# Editing a minibinder against FlgN

The starting design is a 67-residue minibinder whose two helices lie against the helices of its target, the Geobacter flagellar biosynthesis protein FlgN.

Target: MTAADLTALLASGEELYNLLLSEAEALLRNFDTNSAEDFEQAVACRERIMTSLDDFNGRLSALSSQGSGHGDAEQLLSSFHRLQEESTKKIVELDSLVIALARERLVTLGEEMSALARGKSALHSYEGGREERHNMSRTA

Starting binder: MSEKEKEKEEKLEKIEEVLEIIEEFVKEMEEIAKKKPGDKDNKAYAYIEVAKSFAKFFKFVMKQLEE

Modelled complex:
Amino acid sequence: MTAADLTALLASGEELYNLLLSEAEALLRNFDTNSAEDFEQAVACRERIMTSLDDFNGRLSALSSQGSGHGDAEQLLSSFHRLQEESTKKIVELDSLVIALARERLVTLGEEMSALARGKSALHSYEGGREERHNMSRTA
Amino acid sequence: MSEKEKEKEEKLEKIEEVLEIIEEFVKEMEEIAKKKPGDKDNKAYAYIEVAKSFAKFFKFVMKQLEE
């Protein structure tokens, strides 16, 4: 393994992590405006990135098994692992926020469907009752 | 146990916790989706696929930390 080969490979890995982070940021930013098709495209894009990361890991493993252990390689790997760790932390945080949003939105949808099923006038008289705003907080 | 090993275990534990939440969410939503077959434009189905995609990444991260 040459230092040039490792540098090129690691650059491709860094790009993959930057793309994944950008995808995670976009998904959170666009969560409420995305259509189902937009979500499908985001998932497909993310799957392609993950497939490339698997290939990258395989290539990195193969390159390392060729006996590279000199200091230049160690410094390059240290820098990559720092970026990998930082990006991973941010992606995990963003993904966790998206899951929390998805769960919250589905609870709301489930409540609306249940109200309709019970035969209530359940369109949530929200627009009609807005003028009363702070008339009371209701306790159970 | 060194400080680095404690930090690694703490990171792994937190990621495992979120992964469990994601997987539980997927199971719950798949049950809901079974009750509405054929509605592929339903955002609930889309959220399920998003969560599955996230679970794959979290498992990938856990493998890296265990190594």

The binder's second helix presents Y47, F54, F57, F58 and F60 to a largely hydrophobic surface. Its first helix adds packing and salt bridges to target E85 and R103. All structures and binding effects here, however plausible, are predictions rather than measurements.

Each variant is built on and compared with the reference, the best design so far. Edits always name binder residues and carry forward only where stated.

## 1. What does Y47->W/F57->Y do?

Y47 touches target F31, F39, A102 and L106, while F57 meets target L20, M50, T88 and I91. The variant scores about level with the reference. Tryptophan trades target L106 for R105, and tyrosine adds a hydrogen bond to target T88. Both rings seem to preserve the packing.

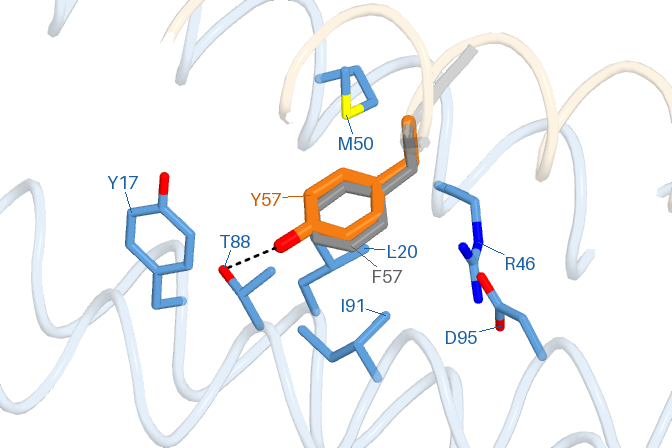
F57->Y near target L20, M50 and T88, with the old side chain gray, the new one orange and target residues blue. Throughout, dashed lines are the polar contacts of just the one model drawn; a bond that most other predictions lack is treated as absent in the text.

## 2. How does I22->F/K43->V fare?

I22 rests on target I99, and K43 hydrogen-bonds to the backbone of target N34. The calculation disfavors this pair. F22 additionally reaches target D95 and S96, while V43 has no lasting contact. Crowding or the lost contact could be responsible.

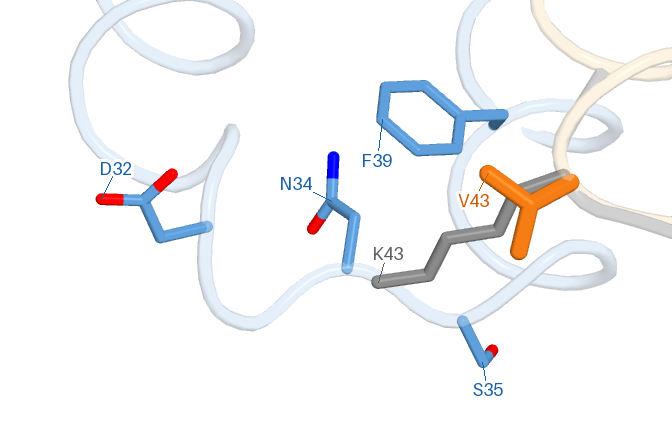
K43->V near target N34, S35 and F39.

## 3. What follows from F25->L/Y47->F?

F25 lies against target A102, R103 and L106, and Y47 shares the A102 and L106 surface. The pair is predicted to be tolerated, without gain. Both positions lose target L106, but binder I32 picks it up and L25 reaches target I99, perhaps compensating.

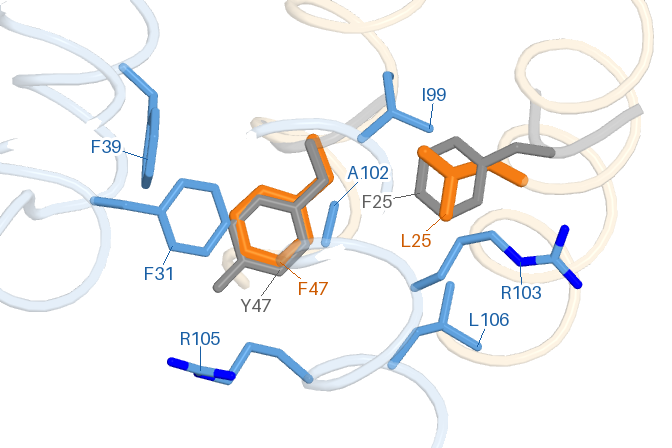
F25->L/Y47->F near target F31, F39, A102 and L106.

## 4. Does K43->L/F54->H matter?

K43 bonds to target N34, and F54 sits among target L27, R46, D95, V98 and I99. The calculation finds little difference. The binder shifts, L43 meets target F39, and H54 hydrogen-bonds to target E23 and R46. These polar partners may offset lost hydrophobic packing.

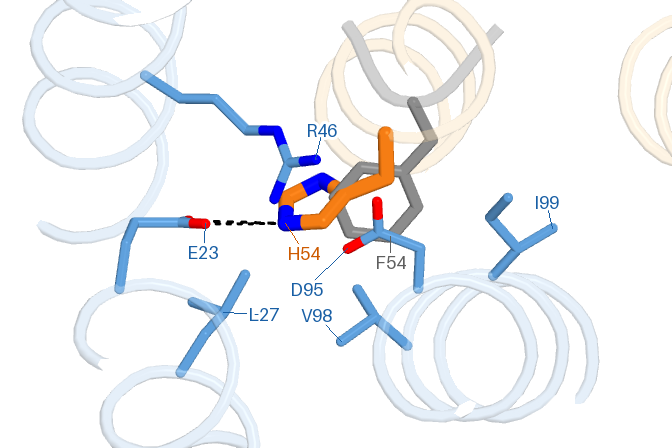
F54->H near target E23, L27, R46 and D95.

## 5. What comes of V18->E/I32->T?

V18 grazes target S96, and I32 has no persistent contact. This variant scores above the reference and replaces it, so both edits carry forward. E18 hydrogen-bonds to target S96, while T32 remains without a partner. A carboxylate plausibly suits the serine hydroxyl better than valine does, though neither edit is tested alone.

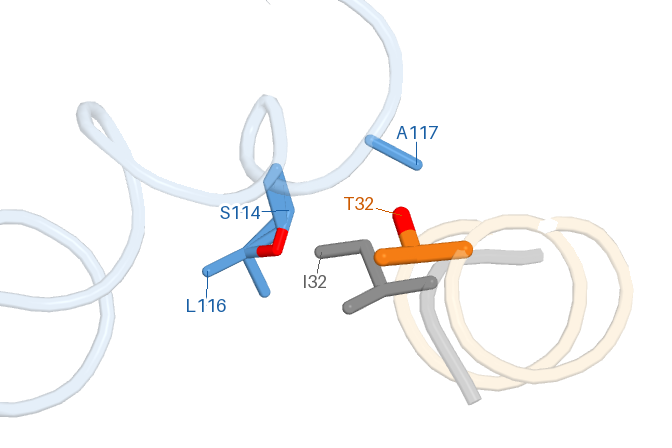
I32->T with target S114, L116 and A117.

## 6. How does F54->H/F60->K compare?

F54 occupies the site around target L27 and I99, and F60 covers target M50, L53 and N57. The pair is predicted to be severely damaging. H54 loses target I99 and gains no hydrogen bond. K60 keeps target M50 and forms a salt bridge with target D54, apparently poor compensation for losing two hydrophobic rings.

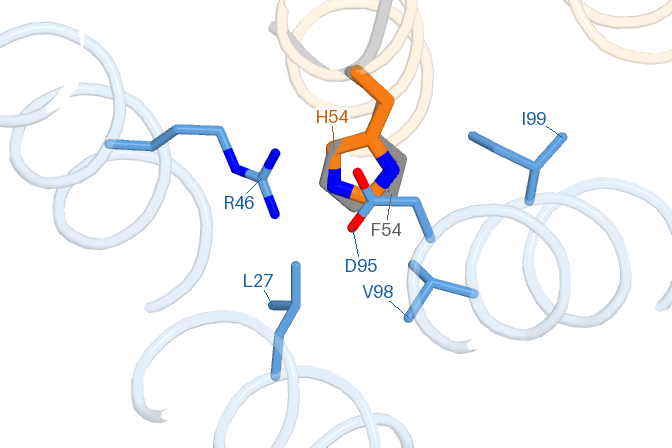
F54->H near target L27, R46, V98 and I99.

## 7. What does F58->L change?

F58 contacts target V92 and D95. The edit is predicted to be roughly neutral. Leucine retains only target V92, suggesting that a smaller hydrophobic side chain suffices here.

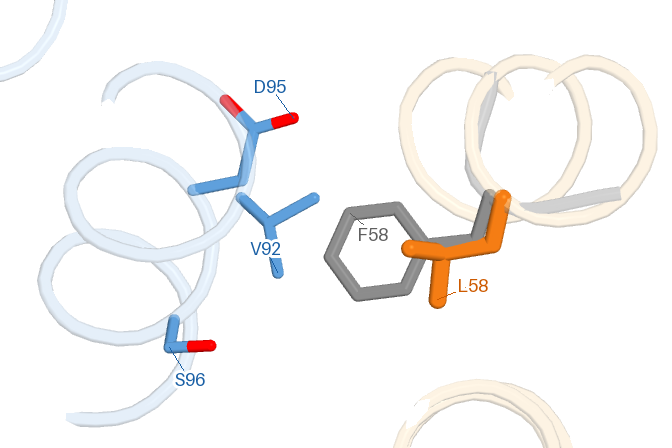
F58->L near target V92, D95 and S96.

## 8. What happens with D41->F/F57->Y?

Loop residue D41 brushes target L109, and F57 nestles among target L20, M50, T88 and I91. The variant scores below the reference. F41 remains peripheral, and Y57 again hydrogen-bonds to target T88. Since variant 1 tolerates Y57, an exposed ring at 41 is a plausible but unproven cause.

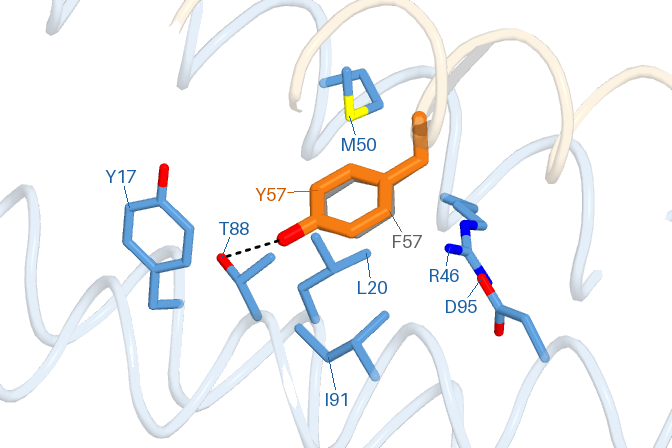
F57->Y near target L20, M50, T88 and I91.

## 9. Does K14->E make a difference?

K14 has no regular target partner. The calculation is essentially indifferent. E14 has none either, which probably explains why reversing the charge matters so little.

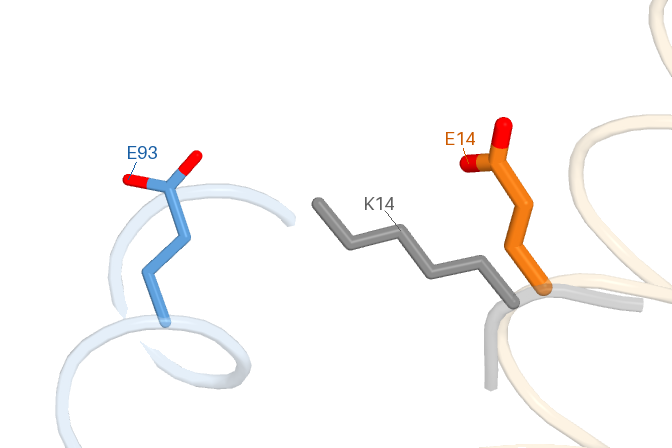
K14->E with target E93.

## 10. Where does D41->R/V50->I lead?

D41 skims target L109, and V50 rests against target F39 and V43. The variant and reference score about alike. R41 makes no lasting contact, binder K40 reaches target L109, and I50 exchanges target F39 for L27, seemingly an even hydrophobic trade.

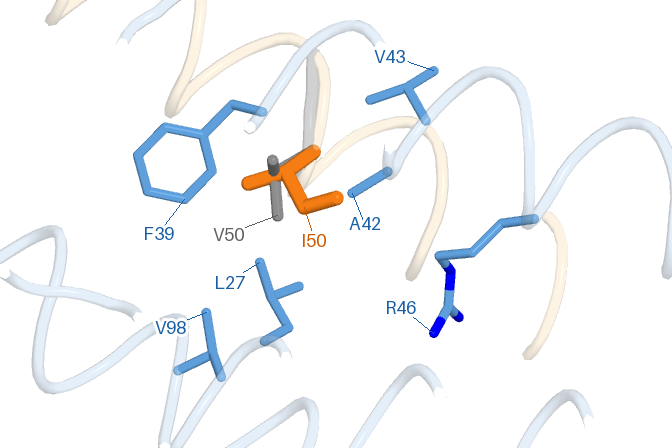
V50->I near target L27, F39 and V43.

## 11. What does E49->Y/F57->I do?

E49 only just reaches target V43, while F57 spans target L20, M50, T88 and I91. The calculation strongly disfavors the pair. Y49 lies against target E40 and V43, but I57 reaches only target R46 and M50. Binder F60 loses target N57, and binder Q64 loses its bond to target Y17. The short, branched isoleucine probably cannot fill the ring's space, although Y49 may contribute.

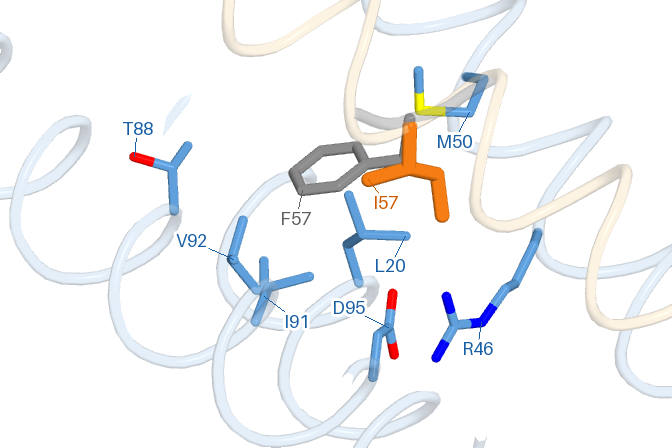
F57->I near target L20, R46, M50 and I91.

## 12. How does A51->T fare?

A51 lightly touches target I99. This edit is predicted to destabilize the complex. T51 presses against target I99 and binder S53 gains a hydrogen bond to target E47, but binder F25 loses target A102. A larger, partly polar side chain may disturb the neighboring packing.

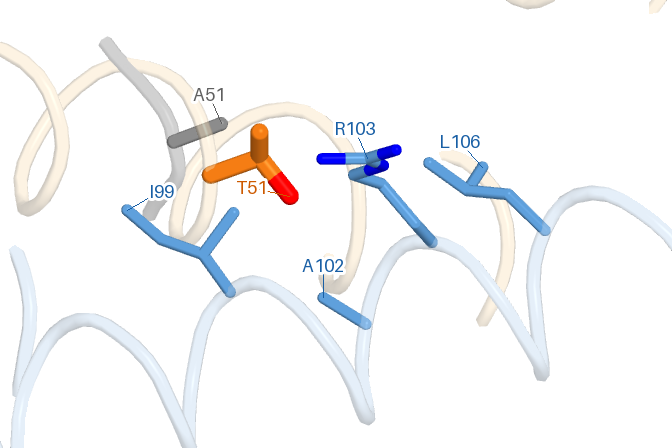
A51->T near target I99, A102 and R103.

## 13. Does E49->A matter?

E49 has marginal contact with target V43. Alanine is predicted to be tolerated, with no real change. Its contact is equally faint, suggesting that the glutamate contributes little.

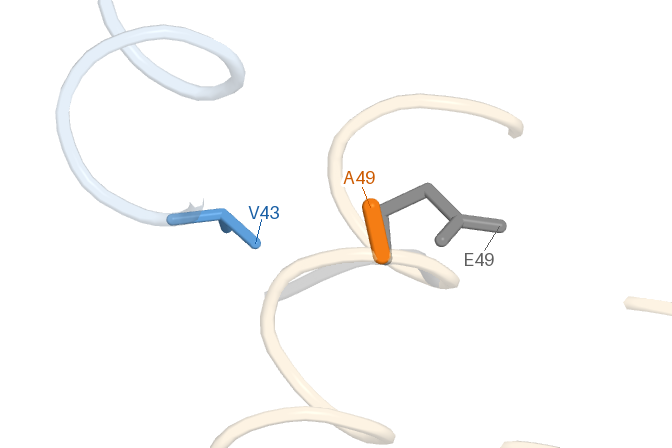
E49->A beside target V43.

## 14. What does Y47->F do alone?

Y47 now touches target F31, F39, A102, R105 and L106. The edit is favored by the calculation and enters the reference. F47 keeps target F31, F39 and A102 and exchanges the others for V98 and I99. Removing the hydroxyl likely suits this hydrophobic site. In variant 3, the accompanying edit or different background may mask that benefit.

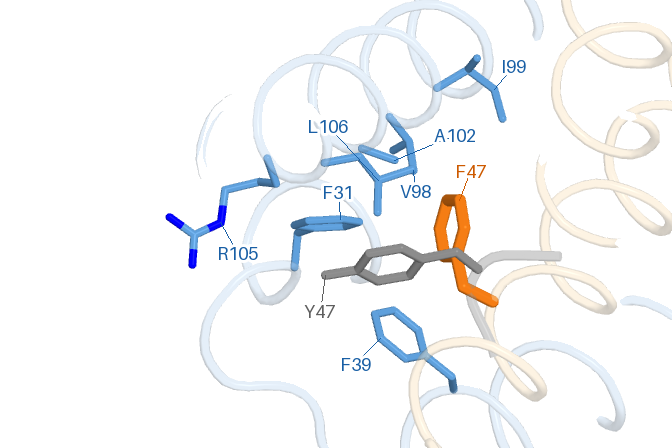
Y47->F near target F31, F39, V98 and A102.

## 15. What comes of K40->Y/S53->N?

Loop residue K40 lacks a consistent partner, and S53 hydrogen-bonds to target R46. The pair is predicted to be advantageous, and both edits join the reference. Y40 meets target L106, while N53 keeps the bond and adds target V43. Binder F47 also returns from target V98 and I99 to R105 and L106. Extra packing may explain the gain, but the edits' shares cannot be separated.

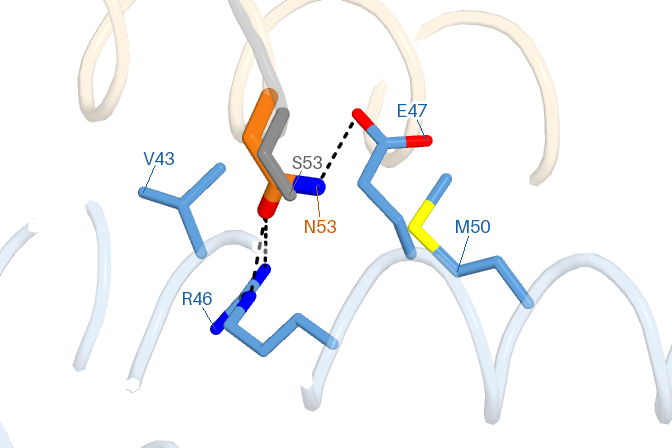
S53->N near target V43, R46 and E47.

## 16. How does K36->H/F60->K compare?

K36 has no sustained contact, and F60 now leans on target L53. The variant scores far below the reference. H36 finds no partner, and K60 touches target M50 and pairs with target D54. The binder shifts, and its N53 loses the bond to target R46. Together with variant 6, this suggests that a salt bridge cannot replace the ring at 60.

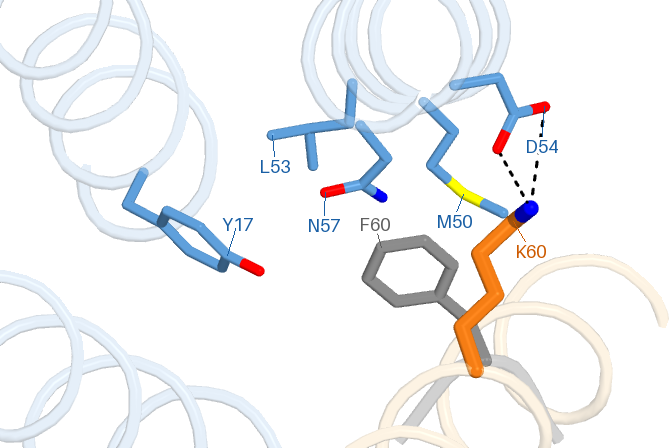
F60->K near target M50, L53 and D54.

## 17. What happens with D39->L/E49->D?

D39 grazes target L109 and M113, and E49 brushes target V43. Predicted stability hardly changes. L39 settles against target M113, while D49 approaches the like-charged target E40. Added packing and repulsion may cancel.

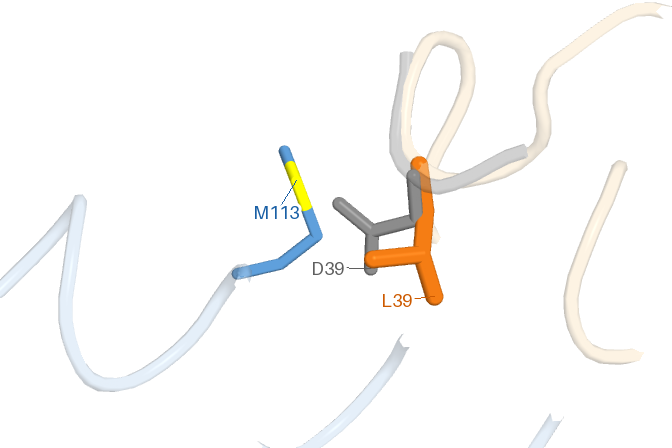
D39->L beside target M113.

## 18. What follows from N53->I/F54->H?

N53 touches target V43 and bonds to target R46, beside F54 in its largely hydrophobic site. The pair is disfavored by the calculation. I53 contacts target V43, R46, E47 and M50 but cannot form that bond. H54 hydrogen-bonds to target D95 yet loses target L27 and R46, and binder Y40 leaves target L106. Any of these losses could contribute.

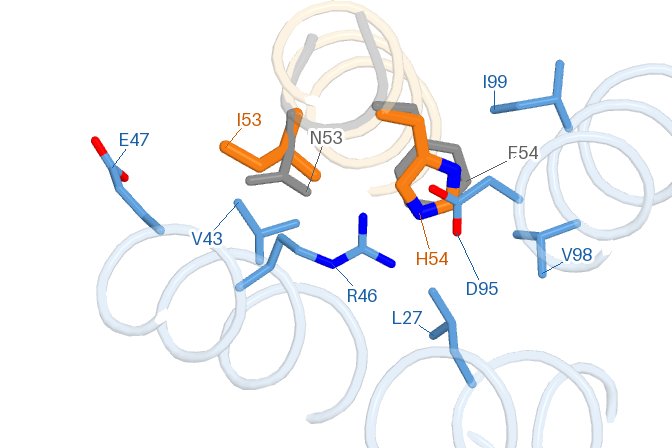
N53->I/F54->H near target L27, V43, R46 and D95.

## 19. What does E7->R change?

E7 makes no lasting target contact. The variant scores on a par with the reference. R7 also lacks a partner, so its charge is probably too remote to matter.

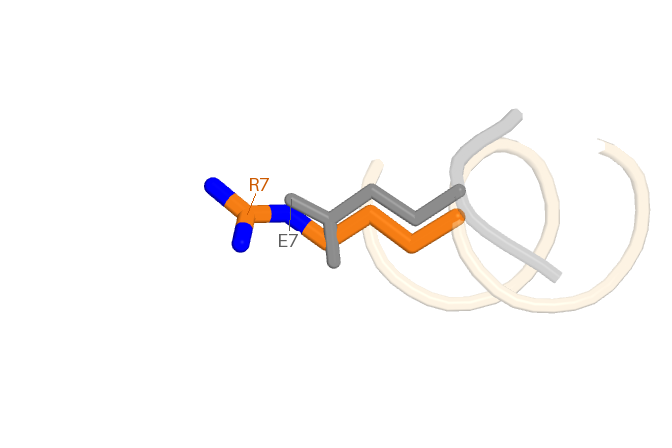
E7->R, with no target residue close enough to draw.

## The resulting design and what FlgN asks of a binder

The best design is variant 15, carrying V18->E/I32->T/K40->Y/Y47->F/S53->N. It scores far above the start, and its interface is predicted with confidence.

Final binder: MSEKEKEKEEKLEKIEEELEIIEEFVKEMEETAKKKPGDYDNKAYAFIEVAKNFAKFFKFVMKQLEE

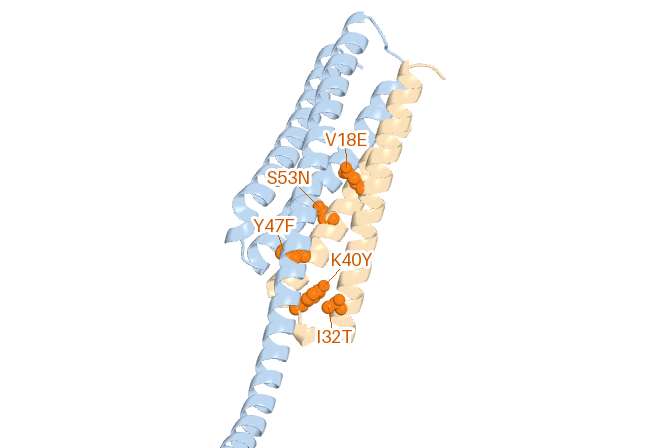
The final complex, with the target pale blue, the binder pale orange and side chains that differ from the start as orange spheres.

The predictions favor a hydrophobic, aromatic face on the binder's second helix: F47 against target F31 and F39, F54 against target L27, V98 and I99, F57 against target L20, M50 and I91, and F60 against target L53. Position 47 does better without a hydroxyl, leucine suffices at 58, and alanine is preferred to threonine at 51. Binder I22, F25, M29 and Y40 extend the packing along target I99 to L106.

Around this core, the favored designs offer polar partners, with binder E18 bonding to target S96 and binder N53 to target R46, though each arrives with another edit. The modelled salt bridges from binder K11, E28 and K56 remain untested.

The predictions argue most strongly against lysine at binder position 60 and isoleucine at 57, both seen only in paired edits. Histidine at 54 is risky, being tolerated only in one variant with a shifted pose. Charge reversals away from the interface offer little. Overall, the calculation favors keeping the core rings and adding compatible contacts around them.